The binder covers a surface of its target, a SnoaL-like domain-containing protein from Pseudomonadota, that runs from a largely nonpolar patch of helices and loops to the edge of a beta strand. Charged side chains lie along its margins.

Target sequence: MKFNDTAPVMTPAGGVPLWLASLAENATLEATVLKRPIEGRADILAVIKHAVSLYEFQHHSYKGTIGDGLYMESYRSQIQGVPIETVVVAHLNEQGETDSVVINHRPLDAALLFSKLMWERVDERFRDCYLTGPEAAAL

Starting design, a minibinder of 77 residues: SEVEELLEEIREFAEKNGINLSIPPFPGDGVTILSVEFEDAEDEDEKVVKMIVFDDDDEEEAERLLRELLRELRRRQ

Here is the predicted structure of the unmutated complex.
Amino acid sequence: MKFNDTAPVMTPAGGVPLWLASLAENATLEATVLKRPIEGRADILAVIKHAVSLYEFQHHSYKGTIGDGLYMESYRSQIQGVPIETVVVAHLNEQGETDSVVINHRPLDAALLFSKLMWERVDERFRDCYLTGPEAAAL
Amino acid sequence: SEVEELLEEIREFAEKNGINLSIPPFPGDGVTILSVEFEDAEDEDEKVVKMIVFDDDDEEEAERLLRELLRELRRRQ
């Protein structure tokens, strides 16, 4: 988690990741646990607040640019004591704002738990974006 | 307000204990994002992050989240 202090850093030492702090107004979010994209900074923040609350901590194994305006981070966490791993890829536009984010979780059973917990917590207008426990069991 | 008092208490605790705290200015929308970095309980050479996000106009939720964060920080010391 060490950063050089002379380059644009998406996540300064110990800080909020830049991709989250610099969302474009028309940003999109796609994710393993989302049945459809979420459009717009306000709506992304409305679901992300619950996601970060579920993580007991984040332990990063990678943070950095991967070329062509792309940022990547990888971290492990726990949700209700269950280990979960996450990869985030974000695209920054020419204004330095994040206009596209993809968030993937593993393993599958932890991702299903995460989806259920998000369904229980998000505003009603977002619930159809997440799988419920009964839906997952019926697959 | 109670939220401002809790934020100040968290800042003071972090400063006293060498804990890296970040609350970036966030443009628009009445949302606060906060992160805290501290040592991994199992490996003191590794750092972990706890992050919270809350709507500024939901003071009860903000207060609850900040109290939970402060309790967790104290438990880890």

At the start, the binder's third strand pairs with the target through a backbone hydrogen bond from V49 to target Q58. Further along, binder K50 hydrogen-bonds to the target backbone, while binder M51 lies against target V16, P17, L20 and V52. Binder D29, D40 and D55 form salt bridges with target R41, R76 and K49, respectively.

All structures and outcomes here are computed rather than measured, so real binding may differ. Every substitution is in the binder, and each variant is compared with the baseline, the best design so far.

## Variant 1: I33V and V48I

With I33V and V48I, computed binding goes down. In the second strand, I33 touches target V16 and L20, whereas the shorter valine reaches only V16. In the third strand, isoleucine at 48 keeps valine's contact with target F57 but loses H59. The salt bridge from binder D40 to target R76 also disappears. Reduced packing may explain the decline, though neither substitution can be singled out, and neither is kept.

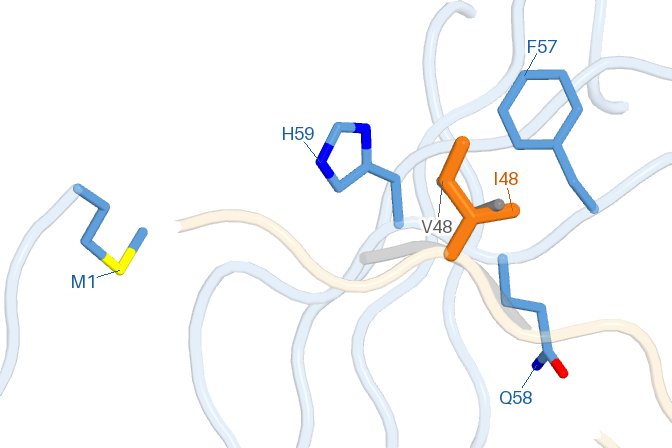
V48I near target F57, Q58 and H59, with the old side chain in gray, the new one in orange and target residues in blue. Here and below, any dashes link polar atoms that lie close in one sampled model; a bond that most other predictions lack is treated as absent in the text.

## Variant 2: E37T and K47T

The pair E37T and K47T is predicted to diminish binding. E37, in the second strand, has no stable partner, and its replacement rests on target G14. In the third strand, K47 grazes target H59, while threonine brushes Q58, H59, H60 and K63. Binder D40 again loses its salt bridge. These small changes offer no clear explanation, and the baseline stands.

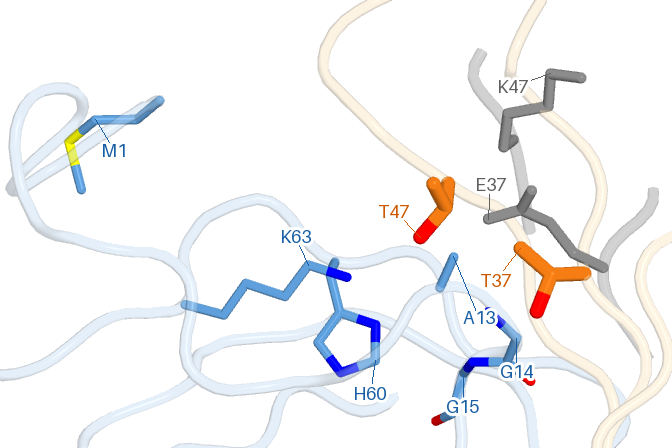
K47T and E37T with target G14, G15, H60 and K63.

## Variant 3: I33A and S35T

Predicted affinity stays about level with I33A and S35T, both in the second strand. Alanine gives up isoleucine's contacts with target V16 and L20. Threonine at 35 touches target G14, replacing serine's packing against target G15 and V16 and its hydrogen bond to the V16 backbone.

The binder also shifts. Its F26 gains target V16 and K49 and its P27 reaches target L20, while its M51 leaves target P17 and its D29 and D40 salt bridges break. The new packing may offset the losses, so a similar outcome can conceal a rearranged interface. The variant is not carried forward.

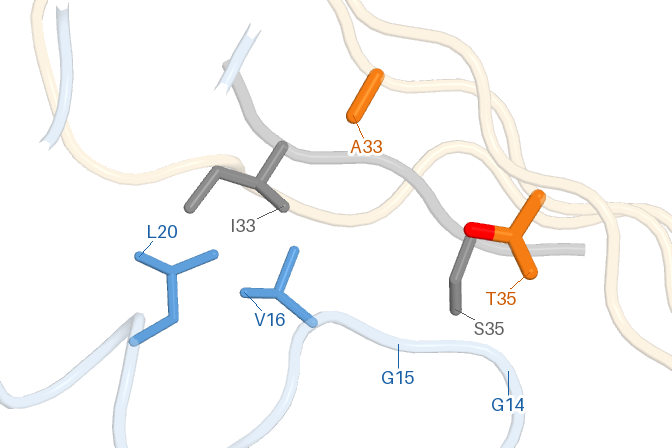
S35T and I33A beside target G14, G15, V16 and L20.

## Variant 4: E46L and V49T

E46L with V49T leaves the modelled interaction much as it is. At loop position 46, leucine still lies against target H59 but cannot make glutamate's hydrogen bond to it. Threonine at 49 preserves the bond to target Q58, as expected for a link between backbones. The binder's D40 salt bridge is lost, and the baseline is unchanged.

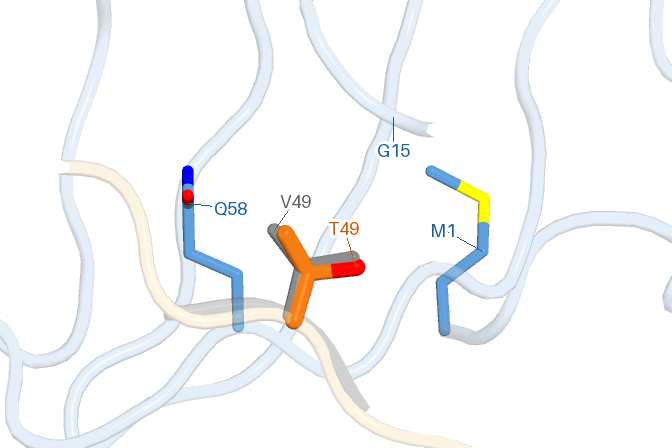
V49T next to target G15 and Q58.

## Variant 5: K50T and D55Y

Predicted affinity decreases sharply with K50T and D55Y, both in the third strand. In the baseline, K50 hydrogen-bonds to the backbone of target V52, S53 and Y55, and D55 pairs with target K49. The variant cannot be placed reliably on the target and is dropped. Threonine lacks lysine's reach and tyrosine lacks aspartate's charge, so either loss, or both, could be responsible.

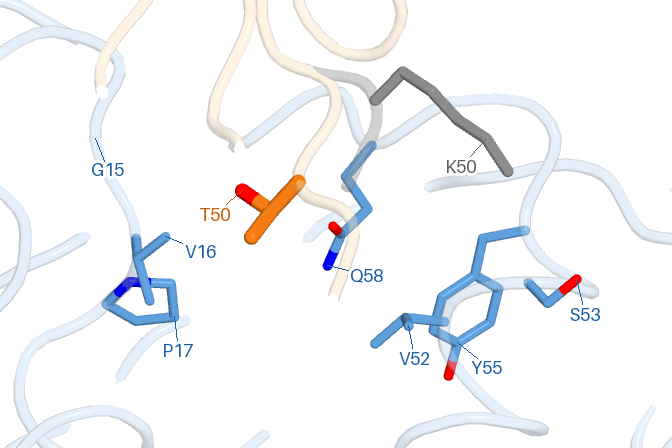
K50T, with the variant laid onto the baseline pose, near target V52, S53 and Y55.

## Variant 6: F26R

F26R makes little difference to computed binding. The loop phenylalanine covers target A21 and L45, whereas arginine, a poor chemical match for these nonpolar helix residues, finds no lasting contact. Neighbouring binder P27 picks up target L45 and may compensate. The baseline keeps F26.

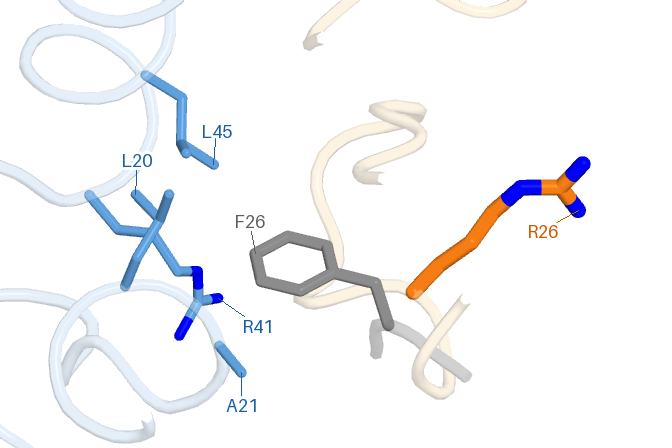
F26R with target L20, A21, R41 and L45.

## Variant 7: M51G

The modelled interaction gets much weaker with M51G. Methionine extends from the third strand into the nonpolar cluster of target V16, P17, L20 and V52. With glycine, no dependable binding arrangement emerges. Removing the side chain probably leaves this cluster uncovered, and glycine's flexibility may also loosen the strand. The substitution is discarded.

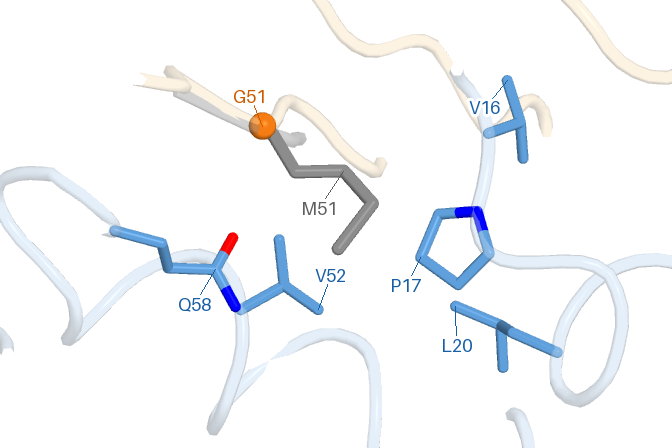
M51G among target V16, P17, L20 and V52.

## Variant 8: V48L

V48L is about equal to the baseline by the score. Valine touches target F57 and H59, while leucine touches only H59, and the bridge from binder D40 to target R76 is absent. That bridge repeatedly vanishes without a predicted penalty, which suggests that it contributes little. V48 stays.

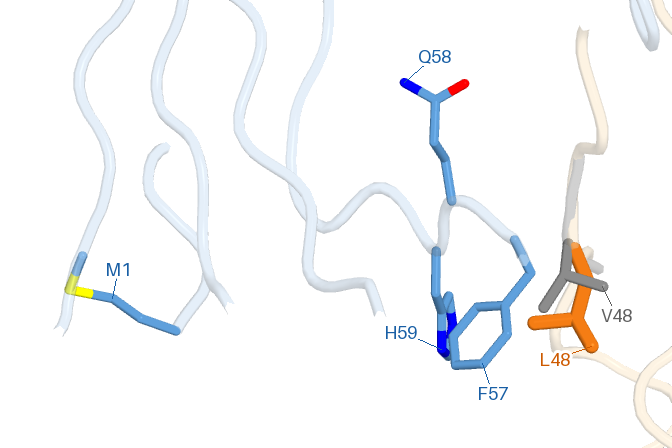
V48L beside target F57, Q58 and H59.

## Variant 9: F26M

F26M is predicted to boost binding. Like phenylalanine, methionine rests against target A21 and L45, and binder D29 now touches target L45 too. Binder D40 loses its salt bridge, and binder V48 loses target H59. A flexible nonpolar chain may fit this helical surface better than a rigid ring or a charged arginine, although the contacts alone do not establish why. The F26M design becomes the baseline.

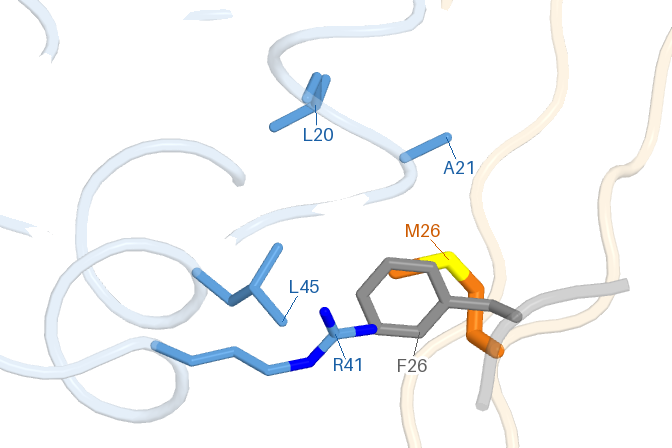
F26M with target L20, A21, R41 and L45.

## Variant 10: L34R and D43R

Computed binding goes down steeply when L34R and D43R are added. In the baseline, second-strand L34 only grazes target V16, and loop residue D43 has no consistent partner, yet the variant has no trustworthy placement. Direct contacts do not explain this. The added positive charge or a disturbed binder fold might, and both substitutions are left behind.

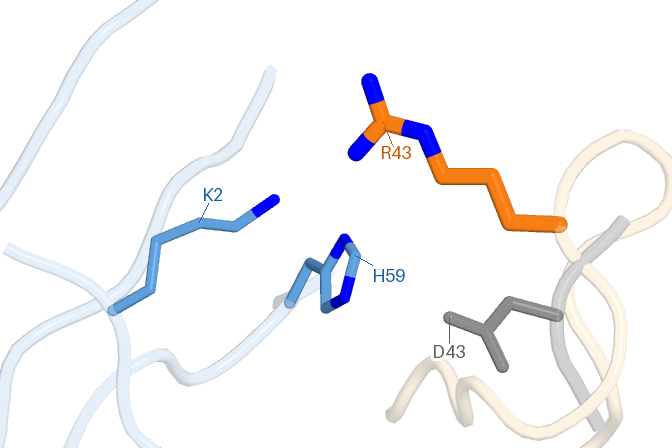
D43R near target K2 and H59.

## Variant 11: D57E

With D57E, predicted affinity holds steady. Neither aspartate nor glutamate at this loop position makes a stable target contact, so lengthening the side chain while keeping its charge presumably changes little. D57 is retained.

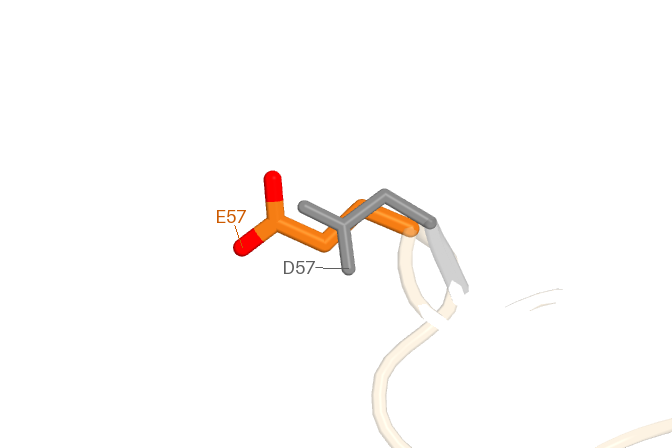
D57E, with no target residue close enough to be drawn.

## Variant 12: E37W and K50G

The variant carrying E37W and K50G is far inferior by the score. Baseline E37 lightly touches target G15 and K63, and K50 hydrogen-bonds to the backbone of target Y55. After the changes, the binder's position is uncertain. As in variant 5, a large predicted loss accompanies removal of K50, suggesting that its reach to the target backbone matters. Each case includes another substitution, however, and the bulky tryptophan may contribute here. Neither change is kept.

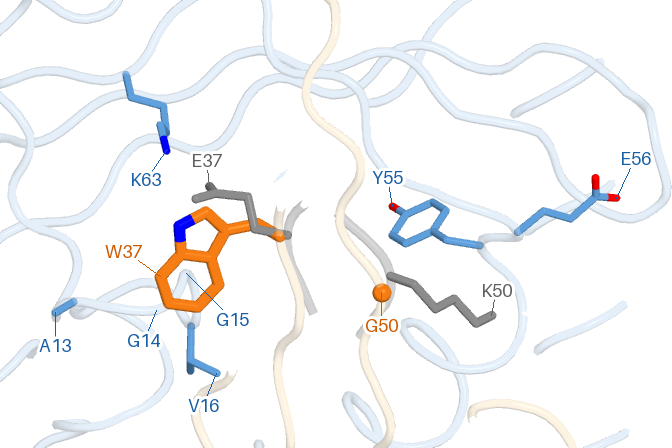
K50G and E37W, with the variant laid onto the baseline pose, near target G15, V16, Y55 and K63.

## Variant 13: K47H and M51V

With K47H and M51V, the modelled interaction gets stronger. Where K47 only skims target Q58, H59 and H60, histidine forms a backbone-to-backbone hydrogen bond with H60, extending the strand pairing. Valine at 51 keeps target P17 and V52 but gives up V16 and L20. Unlike glycine, it still supplies a nonpolar side chain, and its branched shape suits a strand.

Elsewhere, binder E37 gains a salt bridge with target K63, binder F38 meets target F57, and binder E46 trades its contacts with target H59 for a salt bridge with target R76. Better seating along the target strand is a plausible cause, but the credit cannot be divided between the substitutions. Both join F26M in the baseline.

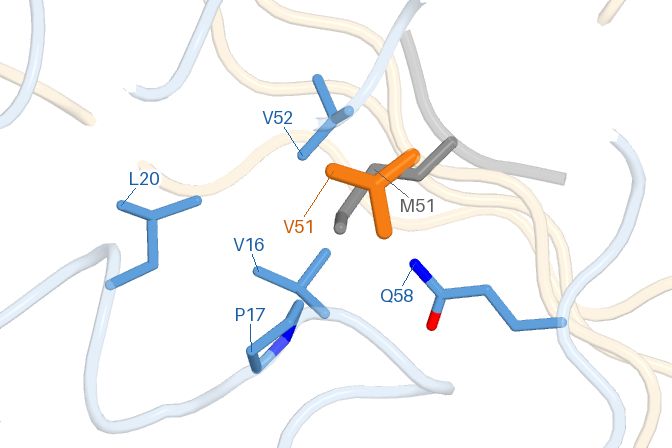
M51V among target V16, P17, L20 and V52.

## Variant 14: E44P and V49T

Computed binding hardly moves with E44P and V49T. Loop position 44 has no regular partner before or after. Threonine at 49 keeps valine's backbone bond to target Q58 and its packing against target H60, and adds a hydrogen bond to H60. Such a bond may do little more than replace one with water. The baseline stays as it is.

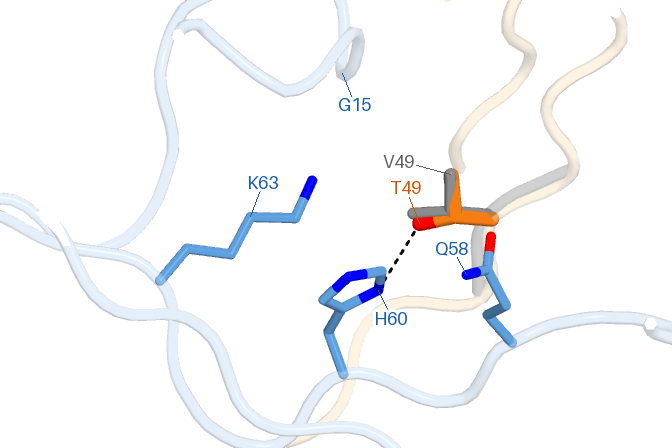
V49T with target G15, Q58, H60 and K63.

## Variant 15: P24D

P24D is predicted to be roughly neutral for binding. The loop proline touches target V16 and A21, while aspartate retains only V16. Binder M26 also comes away from target A21 and L45. In possible compensation, binder S35 gains a hydrogen bond to the backbone of target G15, and binder E46 reaches target S61. P24 remains in the baseline.

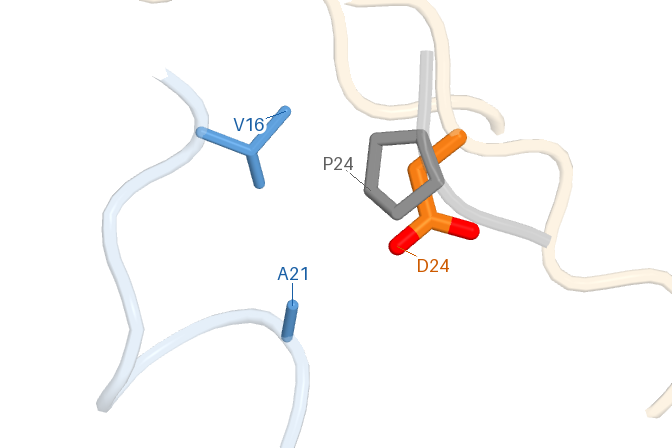
P24D beside target V16 and A21.

## Variant 16: D45S and E46Q

The loop substitutions D45S and E46Q leave predicted affinity essentially unchanged. D45 brushes target H60, and serine brushes both H60 and N4. Glutamine at 46 turns the salt bridge with target R76 into a hydrogen bond and lies against target H60 and S61, while binder N20 gains target G14. A negative charge at 46 therefore seems dispensable. The pair is not adopted.

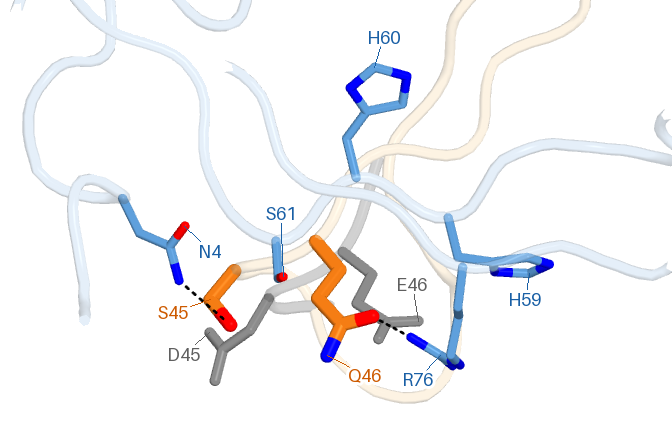
E46Q and D45S near target N4, H60, S61 and R76.

## Variant 17: F38M and E46Q

Combining F38M with E46Q gives a design comparable to the baseline by the score. Second-strand F38 sits against target F57, which methionine scarcely reaches. Glutamine again replaces the salt bridge to target R76 with a hydrogen bond, and binder D55 loses its packing against target K49. The interface appears to tolerate these modest losses, and the baseline is retained.

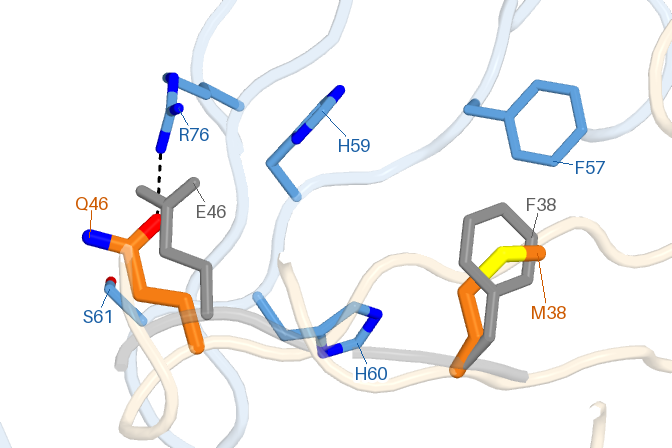
E46Q and F38M with target F57, H59, H60 and R76.

## The final design

The best design overall is variant 13, which carries F26M, K47H and M51V and is far superior to the starting design by the score. Its interface is predicted with confidence.

Final sequence: SEVEELLEEIREFAEKNGINLSIPPMPGDGVTILSVEFEDAEDEDEHVVKVIVFDDDDEEEAERLLRELLRELRRRQ

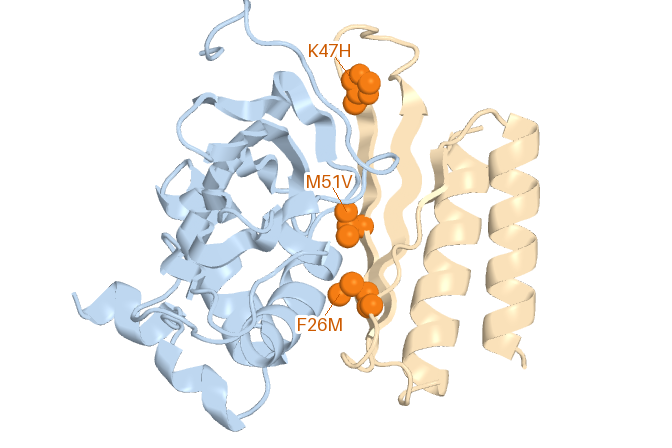
The whole final complex, with the target in pale blue, the binder in pale orange and the side chains that differ from the start as orange spheres.

## What this target wants from a binder

The predictions favor a binder strand that pairs with the target's strand edge, with backbone bonds from binder positions 47 and 49 to target H60 and Q58. Valine and threonine both serve at 49. Position 51 calls for a nonpolar side chain against target P17 and V52, and the best combination tried is valine there with histidine at 47. A long hydrogen-bond donor such as lysine appears useful at 50 for reaching the backbone of target Y55, although no variant tests this alone.

Around that strand, the predictions favor methionine at binder position 26, over target A21 and L45. In the final model, binder I33 covers target L20 and A21, binder V53 meets target K49 and V52, and binder F38, V48 and the second helix gather around target F57. Acidic residues at binder positions 29, 37, 46 and 55 complement target R41, K63, R76 and K49, although the bridge to R76 looks optional.

The clearest thing to avoid is glycine at binder position 51. Large predicted losses also follow K50T with D55Y, K50G with E37W, and L34R with D43R, and smaller ones follow I33V with V48I and E37T with K47T. Most loop changes are tolerated, so the predictions favor preserving the central strand's contacts while refining the fit around them.